Interviewer: What chemical problem does this site pose for an antibody?

Designer: It is a mixed surface. Exposed strands offer greasy side chains and aromatic rings, but arginines, lysines and a glutamate sit among them. A binder has to cover the greasy parts while giving each nearby charge a suitable partner. The target is UPF0225 protein YchJ from Flavobacteriales, and the binder is an antibody Fv.

Interviewer: Which sequences do we start from?

Designer: These two, each numbered straight along its chain rather than by an antibody scheme.

Target: MAHKNIHTVITPEQLMRSRYSAFVLADVDYLQLSQHSSQRLSKKEAKELKLWTKSVTWIRLEVLQTTQGLEDLETGRVEFKAHYLENSRLQVIHENSKFCKENGHWVYLEAI

Starting design: VH: DVQLQESGPSLVKPSQTLSLTCSVTGDLDLVLLLSWIRKFPGNRLEYMGYVNTQDKTYYNPSLKSRISITRDTSKNQYYLDLNSVTTEDTATYYCANSLFEYWGQGTLVTVSA VL: DIVLTQSPATLSVTPGNSVSLSCRASQSVYEFLHWYQQKSHESPRLLIKFANERESGIPSRFSGSGSGTDFTLSINSVETEDFGMYFCQQLYILPSTFGGGTKLEIK

Co-folded model of the target and the binder:
Amino acid sequence: MAHKNIHTVITPEQLMRSRYSAFVLADVDYLQLSQHSSQRLSKKEAKELKLWTKSVTWIRLEVLQTTQGLEDLETGRVEFKAHYLENSRLQVIHENSKFCKENGHWVYLEAI
Amino acid sequence: DVQLQESGPSLVKPSQTLSLTCSVTGDLDLVLLLSWIRKFPGNRLEYMGYVNTQDKTYYNPSLKSRISITRDTSKNQYYLDLNSVTTEDTATYYCANSLFEYWGQGTLVTVSA
Amino acid sequence: DIVLTQSPATLSVTPGNSVSLSCRASQSVYEFLHWYQQKSHESPRLLIKFANERESGIPSRFSGSGSGTDFTLSINSVETEDFGMYFCQQLYILPSTFGGGTKLEIK
């Protein structure tokens, strides 16, 4: 299934899962679309990201905790682990990521 | 949850190719990799290799060029081929998902003249 | 390849007593170590993932500890259904490797 329709994403967790799918498929255009404008990658950086995500073997996303506060419905946090193989070794990204709304849809902002 | 089930012949003659199928149902997000493992008589386990959702493979060097792992996405099936078998390939063969939480029931394959 | 050495090879225990099973790796595998139970004619059952995380549905009497090269599976108050084989697996470096197993049997 194509994970390119950001407007179907209505929660921070759904956005994180869609971005994970984009990493697995090396869909850098979706990664740029789903990232806050302040974090936009250059063309060179986007090419390097695409090469890197194609060079690893993705294994699993585990969502550990999600938070969306009632006082600030325009931000959210997702704690996750993403397992992958790089150079025949198991690697883990463990991140607590902040998301926010920009131009009417959720985007990734930064790691906390 | 995901369910895995191995199938194939239980008896193979020396020098032939051992061919097995792993059928997968349930949550496919848990199966970005599908691995094959075998258990020899005497309880020794050996990791054989994997195939992922982009058809990228890894094979244990101990099996050299004898092994092939492939898949058919339309059927959610994964295949193990082991060429030029000998009696030393007699084992119970399992498939397992990415982080090895789910294993098939296993299938015993005997290699005998 | 990373060698996992399990000890003891056989452990006899009276139900109700507690035991510890050892798995030692030939080099650091960090926390990337799983523990399995396997009974006769069954597939391996994951008990502990990543050294110390109990898998869903596994009784709380099972626990794992350790990191790096030395790992322990503990079973508090062994029950009759706990008898069988126990294996460790490292999944840090391909090829993944398994220990030789510990047989837990009734005393």

Structures and binding effects here are all computed: plausible, but predictions rather than measurements. Each step is judged against the parent, meaning the best design so far.

Interviewer: The first step changes heavy-chain L32E in CDR-H1 and light-chain Y92D in CDR-L3. Better binder, worse binder, or equivalent?

Designer: Better binder, by prediction, so both changes carry forward. Heavy-chain L32 sits against the target's Y20, W58 and I59; E32 keeps those contacts and adds an H-bond to Y20. Light-chain Y92 lies against target R89, while D92 forms a salt bridge with it and keeps the backbone pairing with L90. Opposite charge plausibly suits R89, but the two changes share the credit.

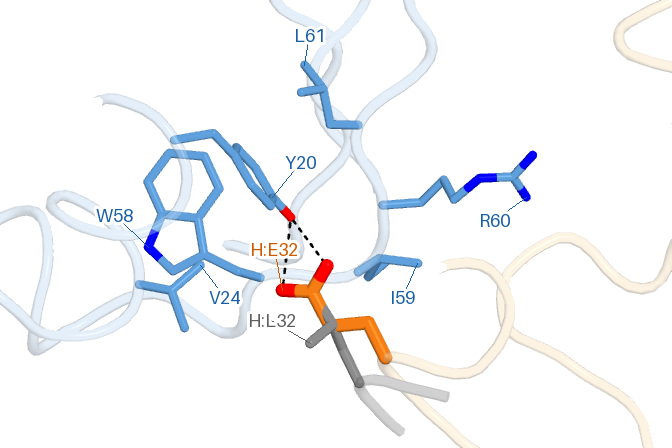
Heavy-chain L32E near target Y20, W58 and I59, with the old side chain gray, the new one orange and the target's residues blue. These views use one predicted model apiece and draw its polar contacts as dashes; the description keeps to bonds found in a majority of the models.

Interviewer: Next is heavy-chain N52S alone, in CDR-H2. Is this a worse binder than the parent?

Designer: No, it is predicted to bind about the same, and the parent stays. N52 rests against target T57, and the shorter S52 only grazes it. Heavy-chain E32 gains an H-bond to the backbone of R60, which may offset the loss.

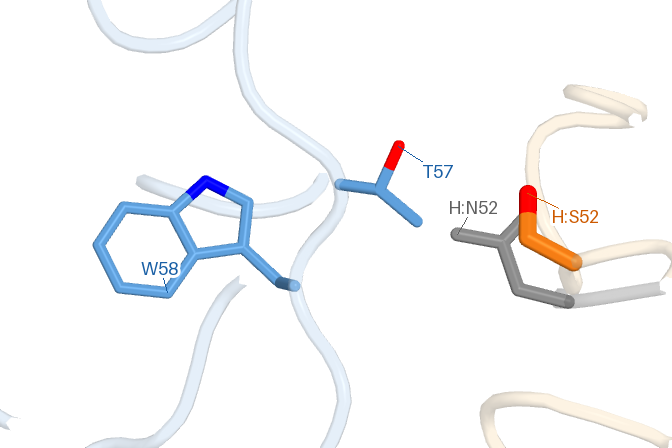
Heavy-chain N52S beside target T57 and W58.

Interviewer: Now heavy-chain T53I in CDR-H2 with S98V in CDR-H3. Would it bind better or worse?

Designer: Far worse, the model expects, so neither is kept. I53 gains contact with target V24, which T53 hardly reaches. S98 touches I59 and its side chain H-bonds to that residue's backbone; V98 keeps the touch but cannot make the bond. That lost bond may matter, though the pair can't be separated.

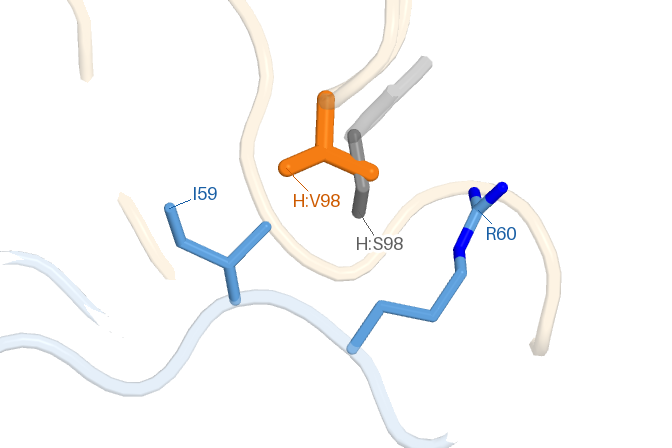
Heavy-chain S98V beside target I59 and R60.

Interviewer: A triple follows: heavy-chain L30G in CDR-H1, heavy-chain Y50M in CDR-H2 and light-chain E53V in CDR-L2. What is the consequence for binding?

Designer: Strongly reduced binding, as predicted; the parent stands. Position 30 hardly meets target R60 before or after. Y50 lies across T57 and L85, where M50 makes only slight contact. E53 holds a salt bridge with K81, and uncharged V53 has no steady contact. Losing that charge pair may contribute, but no single change can be blamed.

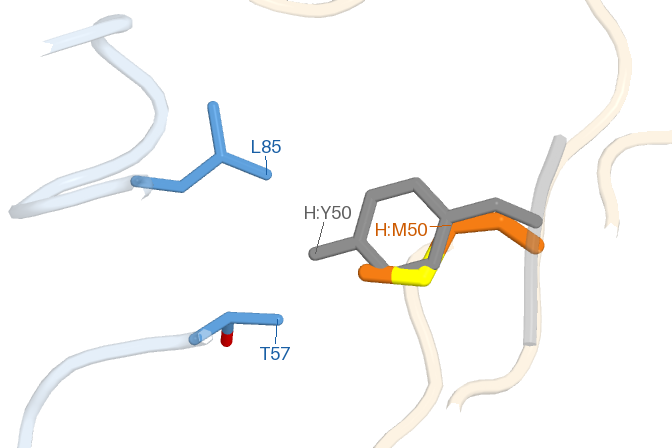
Heavy-chain Y50M beside target T57 and L85.

Interviewer: Then heavy-chain Y50T and N52Y, both in CDR-H2, with light-chain I93Y in CDR-L3. Better, worse, or equivalent?

Designer: A far worse binder, by prediction, and the parent is unchanged. In the parent, Y50 covers T57 and L85, N52 touches T57, and I93 sits on target R89. The model cannot place any of the three new side chains reliably, so there are no new contacts to interpret. The added bulk of the two tyrosines may be hard to fit, but that is a guess.

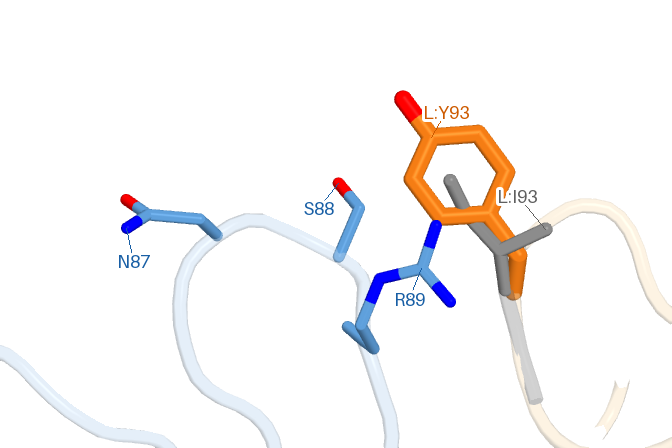
Light-chain I93Y near target S88 and R89.

Interviewer: Heavy-chain E101D in CDR-H3 and light-chain L94F in CDR-L3 come next. Is this worse than the parent?

Designer: Yes, it is predicted to bind far worse, so the parent remains. D101 keeps E101's salt bridge with target R60. F94 keeps L94's contact with L85 and its backbone H-bond with S88, but loses the side-chain contact with S88. Heavy-chain Q54 and K56 also lose contacts. The larger ring may disturb a close fit, though the pair leaves that unproven.

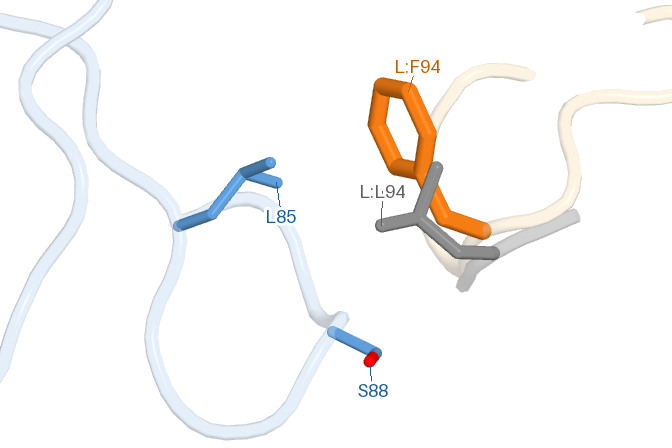
Light-chain L94F beside target L85 and S88.

Interviewer: What about heavy-chain Y50S in CDR-H2, with light-chain K49H in the framework and L91M in CDR-L3? Better or worse?

Designer: Neither; the prediction is similar binding, and the parent is kept. S50 gives up Y50's contacts with T57 and L85, and H49 gives up K49's salt bridge with target E62. At position 91, both side chains only brush L90. The contacts alone would suggest a loss, so they don't explain this result.

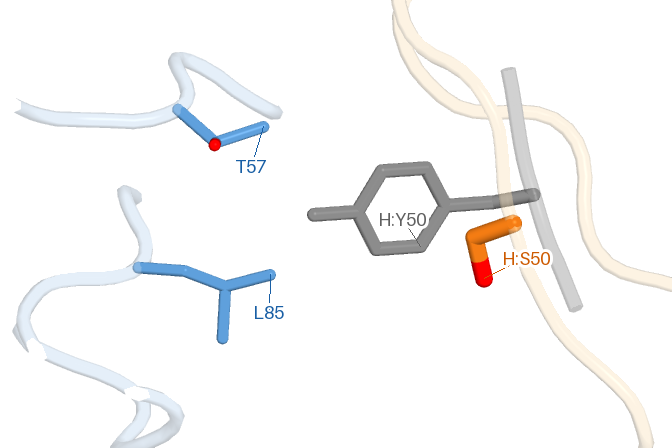
Heavy-chain Y50S beside target T57 and L85.

Interviewer: Now heavy-chain L30Q in CDR-H1, heavy-chain K56W in CDR-H2 and light-chain I93W in CDR-L3. How does binding change?

Designer: Greatly reduced binding is predicted, and none of it is adopted. L30 contributes little, but K56 H-bonds to the backbone of target K54 and V56 and lies along T57, while I93 covers R89. The model gives no dependable position for any replacement. Tryptophan cannot replace lysine's charge and may be too bulky at either site, but the three changes stay entangled.

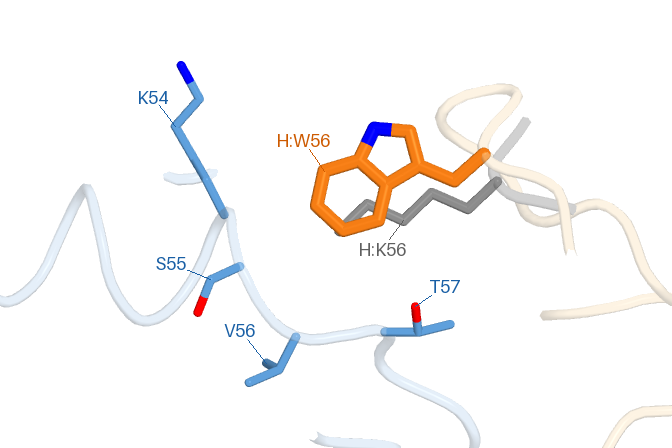
Heavy-chain K56W near target K54, V56 and T57.

Interviewer: A single change this time: light-chain L91K, in CDR-L3. Better binder, worse, or equivalent?

Designer: Much worse, by prediction, and the parent holds. L91 has only light contact with target L90, and K91 cannot be placed with confidence. With nothing else altered, the effect belongs to this change. A positive charge beside a greasy leucine is a likely mismatch.

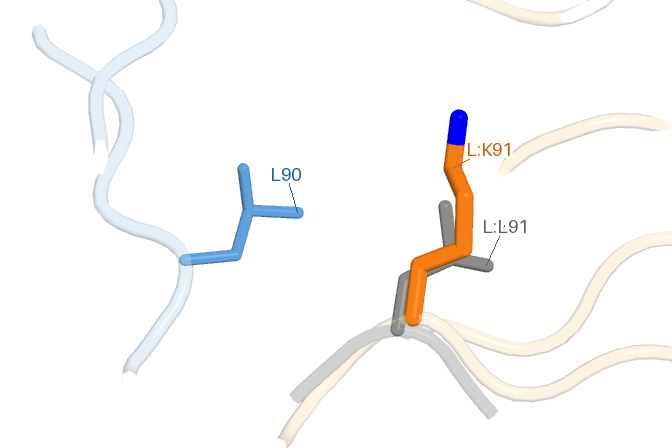
Light-chain L91K beside target L90.

Interviewer: Heavy-chain L30D and E32V, both in CDR-H1. Is the result a worse binder than the parent?

Designer: Yes, far worse in the prediction, so E32 stays. It H-bonds to target Y20 and also touches W58 and I59, whereas L30 only skims R60. Neither new side chain has a reliable position. V32 cannot make E32's polar link to Y20, which may be part of the cost, but D30 changes at the same time.

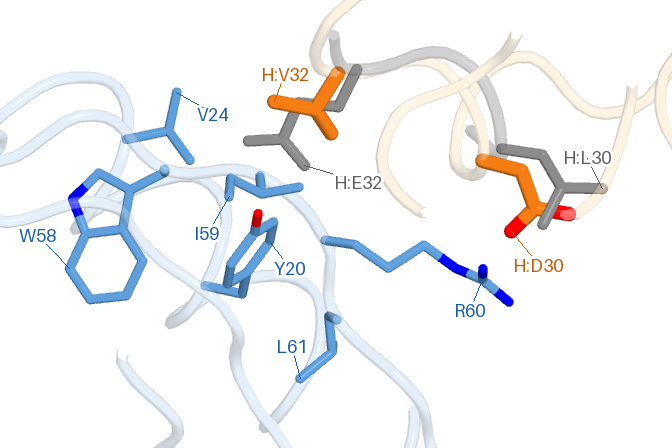
Heavy-chain L30D and E32V near target Y20, W58, I59 and R60.

Interviewer: Light-chain F32N, alone, in CDR-L1. Would it bind better or worse?

Designer: Better, the model predicts, and N32 joins the parent. F32 sits against the target's L90 and V92; N32 keeps L90 and loses V92. The gain belongs to this change, yet the contacts don't show where it comes from, since one is lost and none appears.

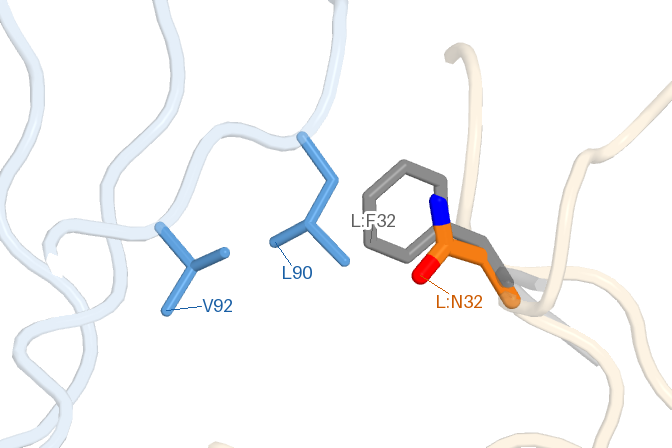
Light-chain F32N near target L90 and V92.

Interviewer: Next, heavy-chain N52S in CDR-H2 with light-chain E55M in CDR-L2 and I93L in CDR-L3. What happens to binding?

Designer: Essentially unaltered, by prediction, so the parent stays. S52 again touches T57 less than N52 does. Position 55 has no steady target contact with either residue. L93 keeps I93's contact with R89 and adds S88. Leucine and isoleucine are similar in size and greasiness, which may be why the swap is tolerated.

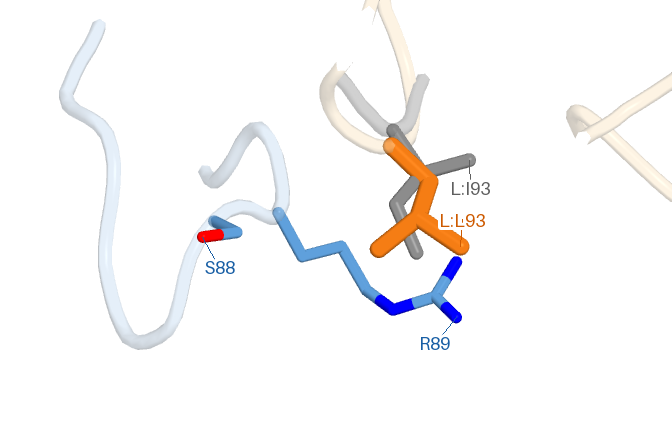
Light-chain I93L beside target S88 and R89.

Interviewer: Heavy-chain D29F in CDR-H1 and S98W in CDR-H3. Better, worse, or equivalent?

Designer: A far worse binder is predicted, and the parent is retained. D29 has only marginal contact with target R60, and F29 has none that lasts. S98 touches I59 and R60 and H-bonds to the backbone of I59; W98 reaches I59 and L85 without that bond. Heavy-chain E32 also loses its contacts with Y20. Tryptophan's size may be displacing neighbors, but D29F could share the blame.

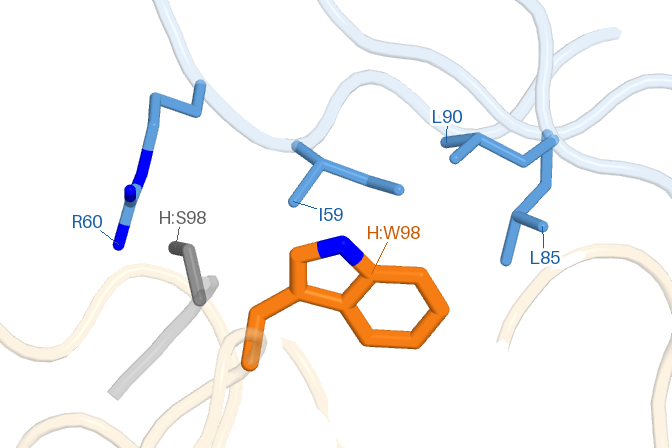
Heavy-chain S98W near target I59, R60 and L85.

Interviewer: Then heavy-chain L33I in CDR-H1, with light-chain E55M in CDR-L2 and I93L in CDR-L3. Is this worse than the parent?

Designer: No, it should bind about the same, and the parent is unchanged. I33 rests on target I59 just as L33 does. M55 still has no steady contact, and L93 again covers S88 and R89. Exchanging one greasy side chain for another of equal size probably alters little.

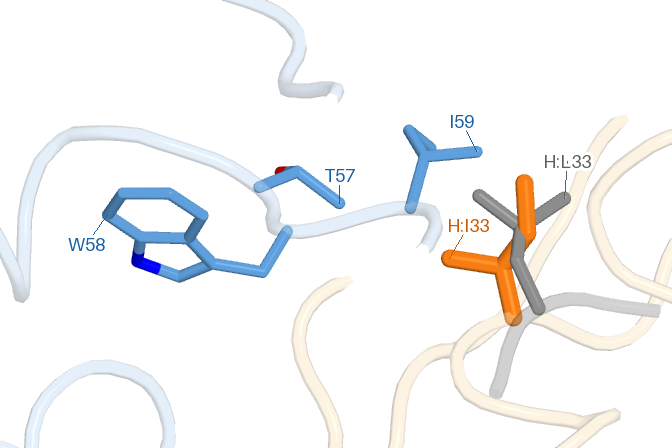
Heavy-chain L33I beside target I59.

Interviewer: Three heavy-chain changes: L33W in CDR-H1, with S98L and E101Q in CDR-H3. Better or worse?

Designer: Worse, and by a wide margin in the prediction, so none is kept. The parent has L33 on I59, S98 bonded to the I59 backbone, and E101 in a salt bridge with target R60. All three replacements lack a trustworthy position. Glutamine has no charge to pair with R60, a plausible part of the loss, but the set can't be untangled.

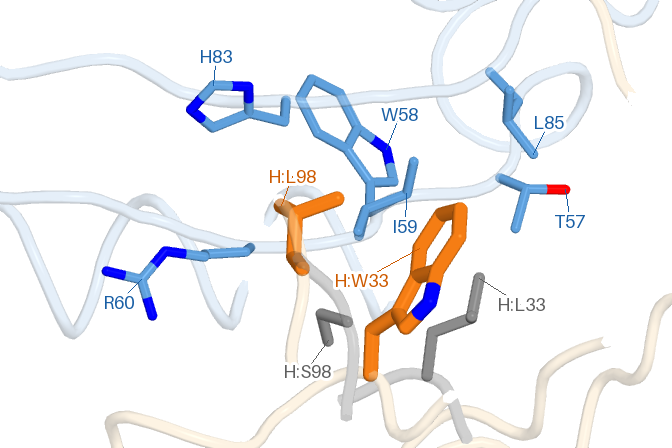
Heavy-chain L33W and S98L near target I59, R60 and H83.

Interviewer: Now heavy-chain L33I in CDR-H1 and N52S in CDR-H2, with light-chain E55M in CDR-L2. What is the effect on binding?

Designer: Enhanced binding, as predicted, and all three changes enter the parent. I33 keeps the contact with I59, S52 only grazes T57, and M55 remains without steady contact. Heavy-chain E32 gains an H-bond to the backbone of R60 but loses touch with W58. That new bond may help, though S52 alone gained it earlier without improving the prediction. The credit belongs to the set.

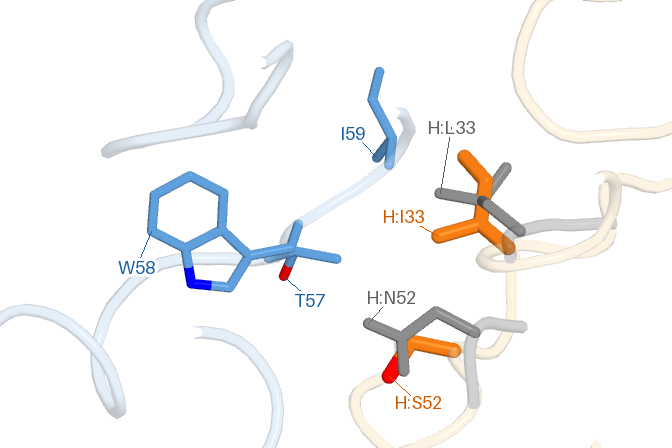
Heavy-chain L33I and N52S near target T57 and I59.

Interviewer: Light-chain D92S, alone, in CDR-L3. Better, worse, or equivalent?

Designer: Equivalent, by prediction, so D92 stays. S92 loses the salt bridge with target R89 but keeps the backbone H-bond with L90. The charge pair seems to add little here, perhaps because R89 is exposed to water.

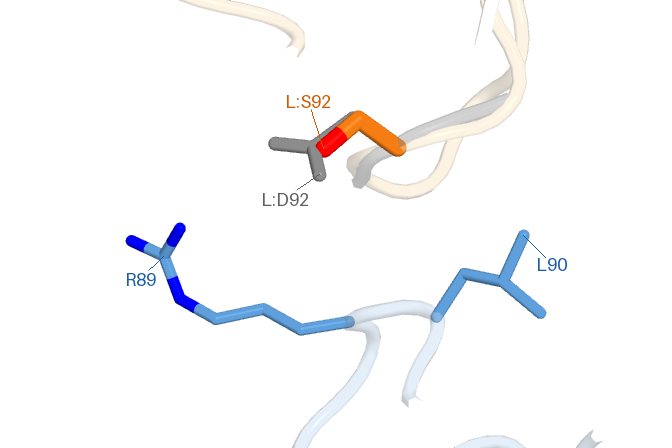
Light-chain D92S beside target R89 and L90.

Interviewer: And heavy-chain Y50R, alone, in CDR-H2. Is it a worse binder than the parent?

Designer: Yes, far worse, the model predicts, and the parent stands. Y50 H-bonds to target T57 and lies against T57 and L85; R50 hardly touches either. Y50S also lost its contacts, without a predicted penalty in its set, so arginine's bulk and charge may be the larger problem.

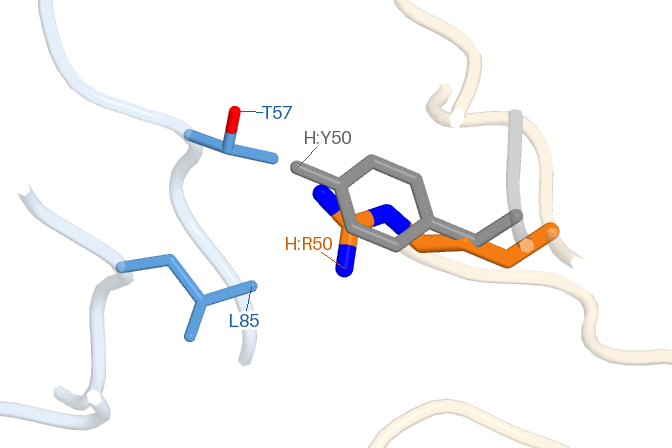
Heavy-chain Y50R beside target T57 and L85.

Interviewer: Where does that leave the design?

Designer: The best design carries heavy-chain L32E, L33I and N52S, and light-chain F32N, E55M and Y92D. It is predicted to bind far better than the start.

Final design: VH: DVQLQESGPSLVKPSQTLSLTCSVTGDLDLVEILSWIRKFPGNRLEYMGYVSTQDKTYYNPSLKSRISITRDTSKNQYYLDLNSVTTEDTATYYCANSLFEYWGQGTLVTVSA VL: DIVLTQSPATLSVTPGNSVSLSCRASQSVYENLHWYQQKSHESPRLLIKFANERMSGIPSRFSGSGSGTDFTLSINSVETEDFGMYFCQQLDILPSTFGGGTKLEIK

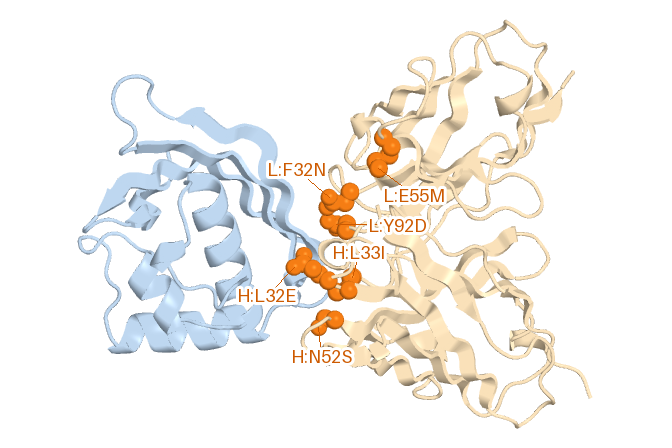
The whole final complex, with the target pale blue, the binder pale orange and the side chains that differ from the start shown as orange spheres.

Interviewer: So what does this target want from a binder?

Designer: In heavy-chain CDR-H1, the predictions favor an acid at 32, near Y20 and R60, and a compact greasy residue at 33, against I59. In CDR-H2, they favor tyrosine at 50 over arginine; serine passed there only within a set. Position 52 accepts asparagine or serine, and K56 is best left to bond with the target's backbone. In CDR-H3, S98 and E101 look worth keeping, for I59 and R60, though every replacement there came in a mixed set.

On the light chain, the predictions favor asparagine over phenylalanine at 32 and an uncharged, greasy residue at 91, both near L90. Position 92 takes aspartate or serine. Isoleucine or leucine suits 93, while L94 and E53, which face L85 and K81, are safest unchanged, again on evidence from mixed sets.

What to avoid is a positive charge at heavy-chain 50 or light-chain 91, where single changes make the case. Large aromatics at heavy-chain 33 or 98, or light-chain 93, are also poor bets, with less certainty because other changes came with them.